Researcher: An exposed phenylalanine stands out among the helices of this site on the Nop domain of Xenopus laevis Prp31, a spliceosomal protein.

The target is: IAPNLSIIVGASTAAKIMGIAGGLTNLSKMPACNVMLLGAQRKTLTGFSSTSVLPHTGYIYHSEIVQSLPSDLHRKAARLVSAKCTLASRVDSFHENPEGKIGYDLKEEIERKFDKWQE

The starting antibody Fv is: VH: QVQLQQSGPRLVRPSQTLSLTCAISGDSVSSYSISVSWIRQSPSRGLEWLGRTFAISSRLNDYAVSVKSRITVNPDTSRNQFTLQLNSVTPEDTALYYCARADDDDFDDSKIYWGQGTLVTVSS VL: QSALTQPASVSGSPGQSITISCTGTSSDVISSGSVTWYQQHPDKAPKVLLYYVDDRASGVSSRFSGSKSGNTASLTISGLQAEDQADYHCSSYDFDNQLVFGGGTKLTVL

Co-folded model of the target and the binder:
Amino acid sequence: IAPNLSIIVGASTAAKIMGIAGGLTNLSKMPACNVMLLGAQRKTLTGFSSTSVLPHTGYIYHSEIVQSLPSDLHRKAARLVSAKCTLASRVDSFHENPEGKIGYDLKEEIERKFDKWQE
Amino acid sequence: QVQLQQSGPRLVRPSQTLSLTCAISGDSVSSYSISVSWIRQSPSRGLEWLGRTFAISSRLNDYAVSVKSRITVNPDTSRNQFTLQLNSVTPEDTALYYCARADDDDFDDSKIYWGQGTLVTVSS
Amino acid sequence: QSALTQPASVSGSPGQSITISCTGTSSDVISSGSVTWYQQHPDKAPKVLLYYVDDRASGVSSRFSGSKSGNTASLTISGLQAEDQADYHCSSYDFDNQLVFGGGTKLTVL
Repeated sequence: IAPNLSIIVGASTAAKIMGIAGGLTNLSKMPACNVMLLGAQRKTLTGFSSTSVLPHTGYIYHSEIVQSLPSDLHRKAARLVSAKCTLASRVDSFHENPEGKIGYDLKEEIERKFDKWQE
Repeated sequence: QVQLQQSGPRLVRPSQTLSLTCAISGDSVSSYSISVSWIRQSPSRGLEWLGRTFAISSRLNDYAVSVKSRITVNPDTSRNQFTLQLNSVTPEDTALYYCARADDDDFDDSKIYWGQGTLVTVSS
Repeated sequence: QSALTQPASVSGSPGQSITISCTGTSSDVISSGSVTWYQQHPDKAPKVLLYYVDDRASGVSSRFSGSKSGNTASLTISGLQAEDQADYHCSSYDFDNQLVFGGGTKLTVL
């Protein structure tokens, strides 16, 4: 169980990224840029030219927290959410904050940033 | 507006402990999102990442395999400071040491804030 | 021996384009991961140019572009200018969350 991670991205997305990473401990050791790629199609990783390579569309990109934003912000949101997921998964792997306080605080930081982007 | 100011000795004897401090000033500092890395640079090894600490908890720290047995990086959030301790140094630890902070927005703005660098010489 | 290999030096004349390569010694380091490029002028800290292979950092000229093919990432500088003379580094993360750097490339503008 990963309470802090699940608070940020929901239980479904948390289960998917933990599953493809090979468990919570493995996920907690990944850098945010690799966490963002979990579930992404490989052809989006091999292209030339920055303009032809779409944002990496892994499980976090498709999560409710990211998809709640306008589509032009999805890539930016996926990056931010991935960074906070890395922190949350590390906290969860040490069984710290089983009540999810850090997860709620991180989610609040994410939402404040989302609001700032849309002002 | 975020600035990182490094301090510490410029000469350390072999077998001793190298201690460096990175002080952060500027805008507000979040205790949950801040991470600080230590990176060193030498002619023989180029840029070399040493480790990373998080303000949230030192249990989250990562260390480079090459120094893992000898290194500690710790936050001191009450003083907005982060420290590097590298034990049992040898002349091969001679390098220019940097601290670097990724803003918790760094994936949006792609900014990494670097300290000014501290050249540390390890010799008898 | 570095996990990422860069040429030791490259050179070009003003106005030309040059490309600096960064190749992983393991086939999965570059092809699976993110790549960050840095510019470093003498006596200064490195500065991020590109991250995630091809996203430009804030304030970085569009003359800097990045790409990746297989296990090789490339930094291209078009319209070369005298101030581009610097050292250039690449970095990536391996699967053990180790940040690894290339050996660096010295760019000389002729």

How do they meet?

Modeller: That phenylalanine, target F94, lies against heavy R59 and heavy L60, while the light chain covers target P31, C33 and R79. All structures and outcomes here are computed predictions, not measurements. Numbering is sequential along each chain, and residues without a heavy or light label are the target's.

Researcher: What happens with heavy D108W in CDR-H3, light Y52Q in CDR-L2 and light Y93N in CDR-L3?

Modeller: The step ranks about level, so the start remains the incumbent. In a shifted pose, glutamine hydrogen-bonds to R79 but loses the tyrosine's packing against C33 and M36, possibly an even trade. Asparagine still meets P31, and tryptophan finds no steady partner.

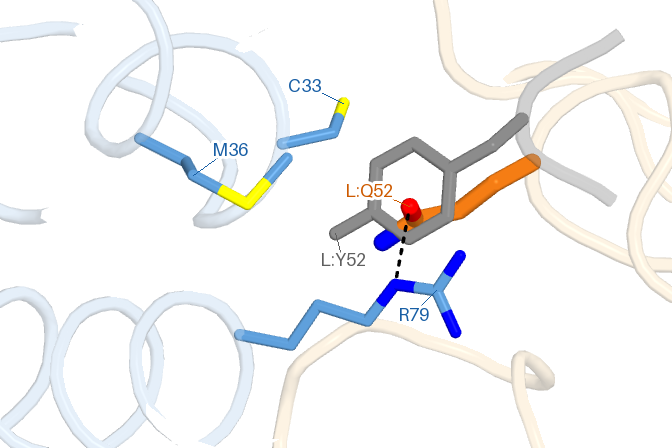
Light Y52Q beside C33, M36 and R79, with the old side chain gray, the new orange and target residues blue. The close-ups each come from a single predicted structure, whose polar contacts are dashed; the description keeps to bonds found in a majority of the models.

Researcher: And heavy S30G in CDR-H1, with heavy D104T and heavy F107L in CDR-H3?

Modeller: The rank hardly moves, and the incumbent stays. Two formerly glancing positions engage: threonine hydrogen-bonds to R90, and leucine meets L80 and W117. Glycine stays unengaged. The pose shifts, losing light D55's salt bridge to R75, which may offset the gains.

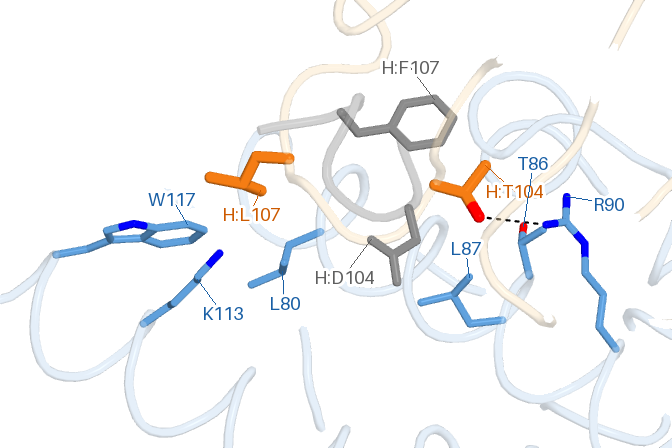
Heavy D104T and heavy F107L near L80, R90 and W117, with the old binder overlaid on the new pose.

Researcher: What about heavy Y32T in CDR-H1, heavy L60Y in CDR-H2 and light N97L in CDR-L3?

Modeller: They rank much the same and are dropped. As the pose shifts, threonine adds L106 to its I102 contact, tyrosine hydrogen-bonds to E96, and leucine settles against M30 and P31. These gains leave the tie unexplained.

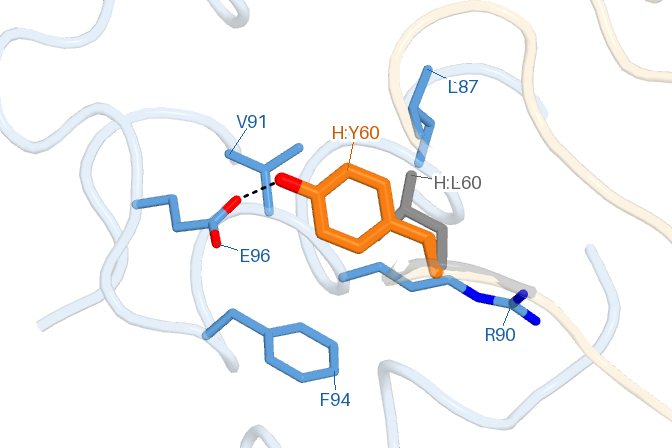
Heavy L60Y among R90, V91, F94 and E96.

Researcher: How about heavy Y32V with heavy F54Y, in CDR-H2?

Modeller: This pair ranks slightly higher and becomes the incumbent. The pose shifts, and valine exchanges I102 for D105 and L106, its backbone hydrogen-bonding to E109. The new tyrosine keeps L87 but loses R90. A compact side chain may fit that helix better, though neither mutation is isolated.

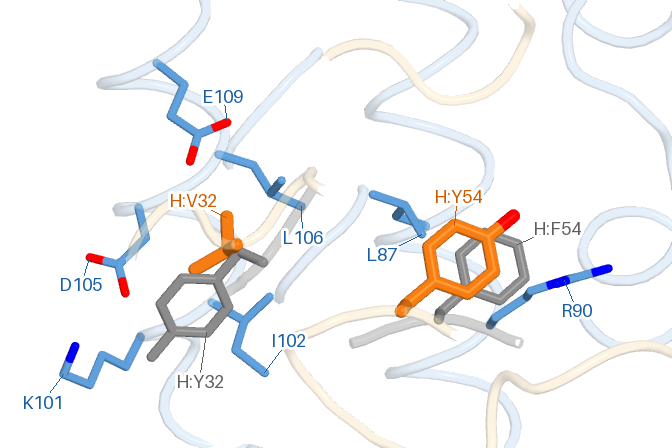
Heavy Y32V and heavy F54Y near L87, D105, L106 and E109.

Researcher: What of heavy D104S, heavy D108N and light D94T, in the CDR3 loops?

Modeller: They outperform the incumbent in silico and are kept. Heavy position 104 trades salt bridges with K84 and K113 for a backbone hydrogen bond to K84; the others remain peripheral. Removing three carboxylates may ease repulsion within these acidic loops.

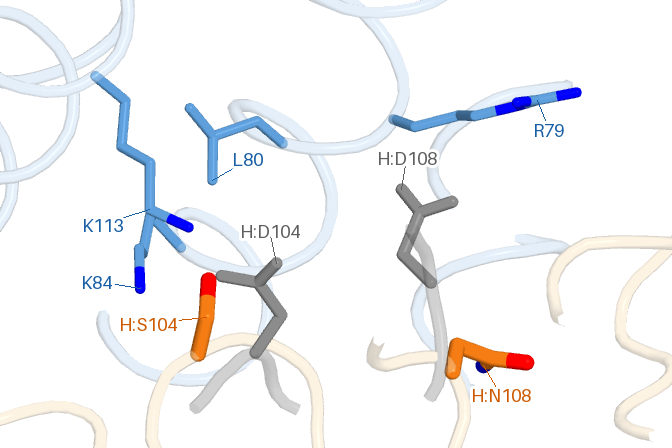
Heavy D104S and heavy D108N with R79, L80, K84 and K113.

Researcher: And heavy L60F with light N97Y?

Modeller: The ranking is essentially unchanged, so neither stays. Phenylalanine spreads beyond R90 and F94 to L87, V91 and E96, while tyrosine adds R90 to P31. Hydrogen bonds elsewhere to K84, E96 and E109 disappear, perhaps the price of larger rings.

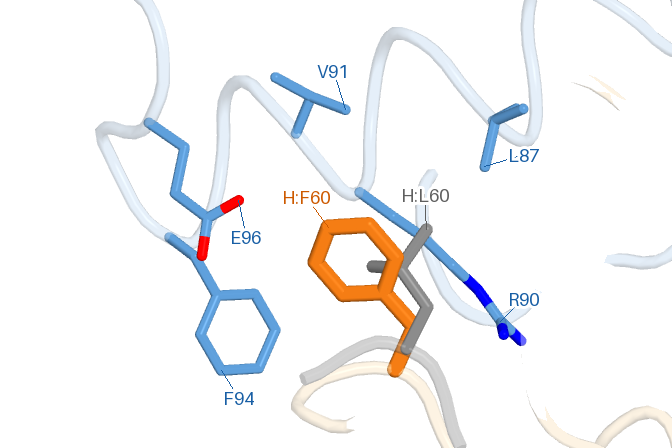
Heavy L60F among L87, R90, V91, F94 and E96.

Researcher: What follows from heavy D103E in CDR-H3, plus light S32N and light S34G in CDR-L1?

Modeller: The design ranks better and takes over. Asparagine keeps C33 and adds a hydrogen bond to N34, plausibly through its longer reach. Glycine loosens contact with C33, and glutamate only grazes K113. Heavy D105 also gains a salt bridge to K84, so credit is uncertain.

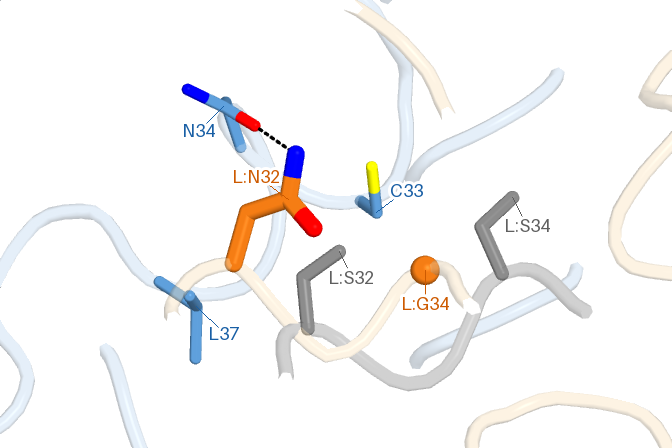
Light S32N and light S34G beside C33, N34 and L37.

Researcher: How do heavy Y54I, light N97D and the framework mutation light Y51D fare?

Modeller: They rank lower and are discarded. Isoleucine keeps L87 and adds R90, light D97 gains a salt bridge to R90, and light D51 loses a faint R79 contact. Meanwhile heavy V32 leaves D105 and L106, and heavy S33 loses its K84 hydrogen bond, which may matter more.

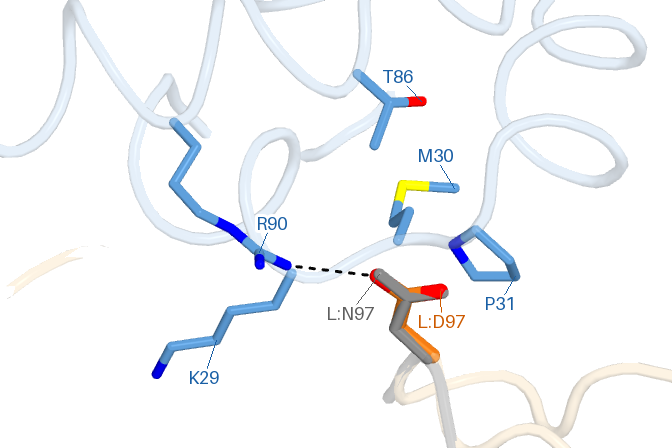
Light N97D near M30, P31 and R90.

Researcher: And heavy D109S in CDR-H3, light V29L in CDR-L1 and light F95S in CDR-L3?

Modeller: This step ranks slightly better and carries forward. The first two positions have no steady contact before or after, and the third gives up packing against M30. The benefit may be indirect: heavy D105 now rests against A83 and K84, and light D54 pairs with R75.

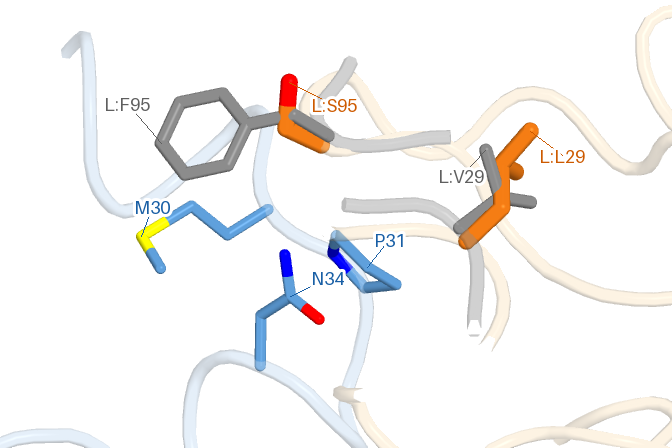
Light F95S and light V29L with M30, P31 and N34.

Researcher: What about heavy V32M with heavy S57A, in CDR-H2?

Modeller: They rank alongside the incumbent, which stays. Methionine keeps valine's packing partners and adds a backbone hydrogen bond to E109. Alanine, lacking a hydroxyl, loses the bond to E96, so the effects may cancel.

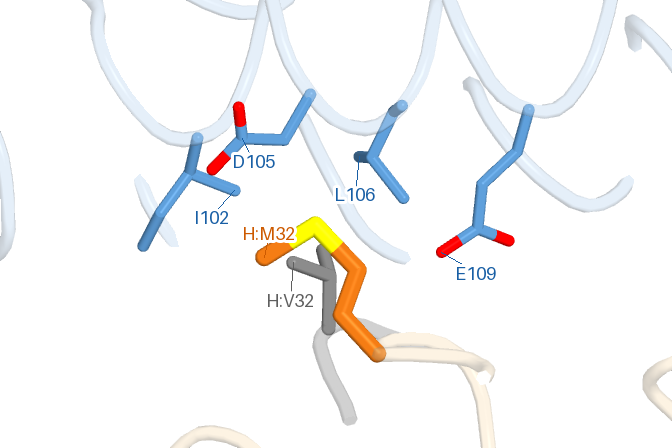
Heavy V32M beside I102, D105, L106 and E109.

Researcher: And light S31Y in CDR-L1, with light S95W and light D96F in CDR-L3?

Modeller: No real change in rank results, and none is retained. Phenylalanine firms up a marginal K29 contact, but the other rings only skim the target, as the serines do, so they probably bury little surface.

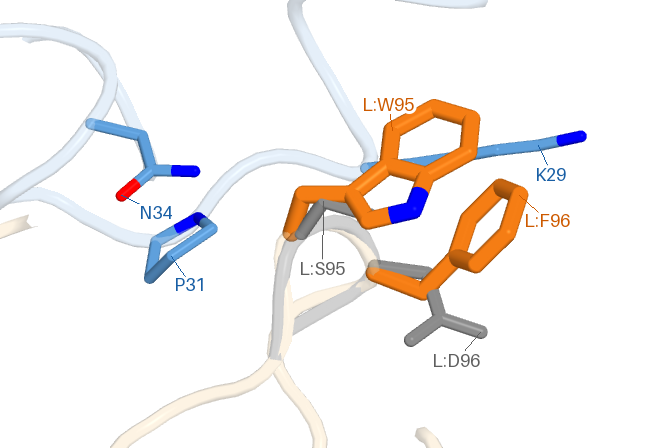
Light S95W and light D96F near K29, P31 and N34.

Researcher: How does light Y52Q do alongside light S95K?

Modeller: The pair underperforms in silico, so the incumbent holds. Glutamine still lies against R79 and lysine remains marginal, but heavy I56 loses L87 and I102. Positive charge near K29 may be unwelcome, though the local contacts do not establish a cause.

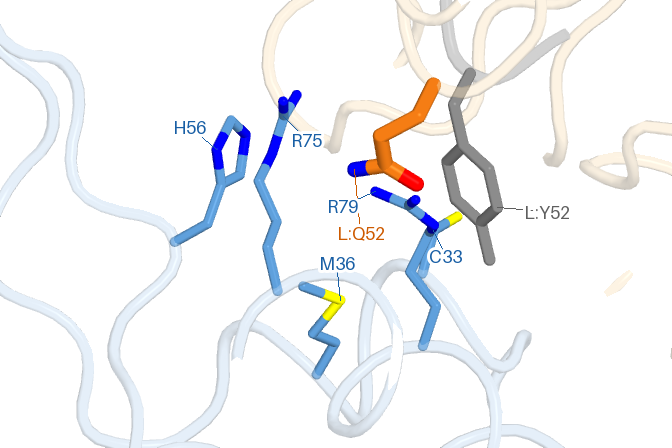
Light Y52Q with C33, M36, R75 and R79.

Researcher: What of light G34Y, light D96K and light N97V?

Modeller: They rank worse and are set aside. Tyrosine extends across C33, M36 and L37, while lysine, like aspartate, only brushes K29. Valine keeps packing but loses the backbone hydrogen bond with K29, and heavy I56 again loses L87 and I102. Those losses may outweigh the added packing.

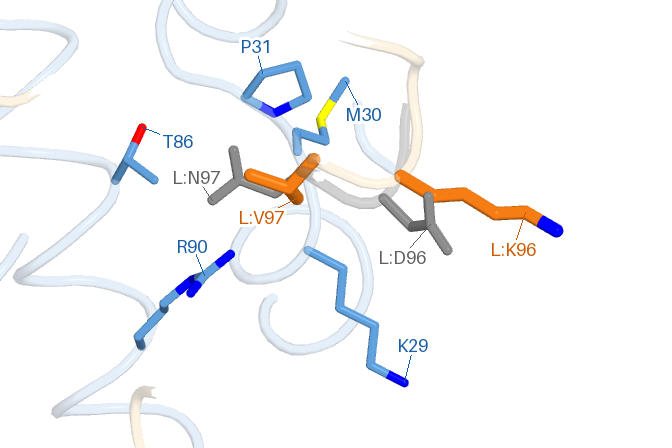
Light N97V and light D96K near K29, M30 and P31.

Researcher: And heavy L60Y with heavy D105W, in CDR-H3?

Modeller: They rank roughly equal to the incumbent, which stands. Tyrosine adds a hydrogen bond to E96. Tryptophan keeps A83 and reaches P31, A32 and T86, but forfeits the K84 salt bridge, apparently for no net benefit.

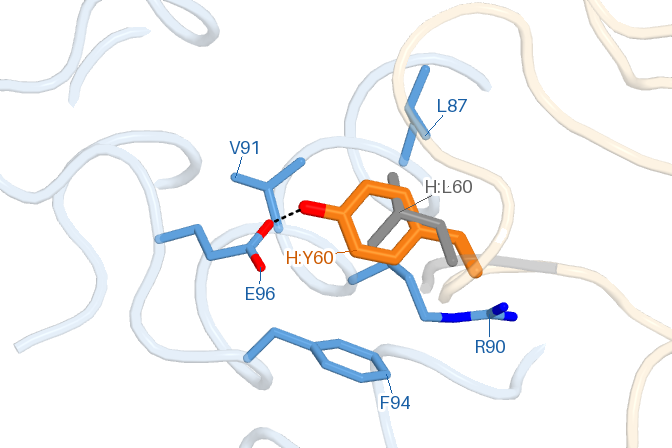
Heavy L60Y beside R90, V91, F94 and E96.

Researcher: Which design is best overall?

Modeller: The incumbent, which ranks far higher than the start and has a confidently predicted interface. Its heavy chain carries Y32V, F54Y, D103E, D104S, D108N and D109S; its light chain carries V29L, S32N, S34G, D94T and F95S.

Its sequence is: VH: QVQLQQSGPRLVRPSQTLSLTCAISGDSVSSVSISVSWIRQSPSRGLEWLGRTYAISSRLNDYAVSVKSRITVNPDTSRNQFTLQLNSVTPEDTALYYCARAESDDFNSSKIYWGQGTLVTVSS VL: QSALTQPASVSGSPGQSITISCTGTSSDLISNGGVTWYQQHPDKAPKVLLYYVDDRASGVSSRFSGSKSGNTASLTISGLQAEDQADYHCSSYTSDNQLVFGGGTKLTVL

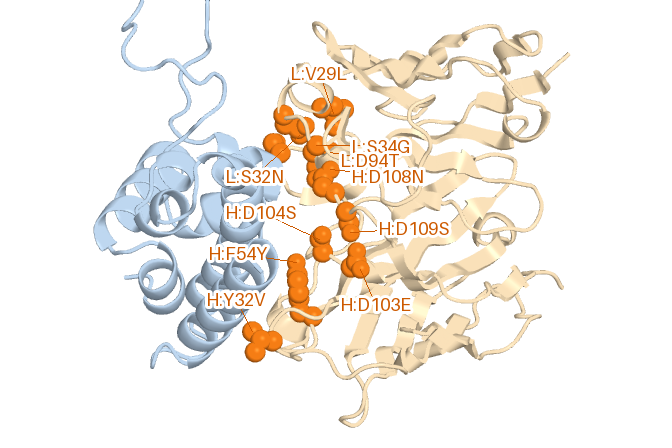
The final complex, with the target pale blue, the binder pale orange and changed side chains as orange spheres.

Researcher: What does this target want from a binder?

Modeller: The predictions favor a hydrophobic patch with polar partners around it. Heavy V32, heavy Y54, heavy I56 and heavy L60 together cover L87, V91, F94, I102 and L106. Acids meet the basic residues: heavy D105 with K84, light D54 with R75, and light D55 with R79. Heavy R59 pairs with E96. Small polar residues, heavy S33, heavy S57, light N32 and light N97, supply side-chain or backbone hydrogen bonds, while aromatic light Y52 and light Y93 cover R79 and P31.

Because mutations come in groups, the cautions are tentative. The predictions favor avoiding surplus CDR3 acids, lysines near K29, and extra aromatic bulk merely to add contacts. Above all, they disfavor combinations that loosen the heavy chain's packing on I102, D105 and L106.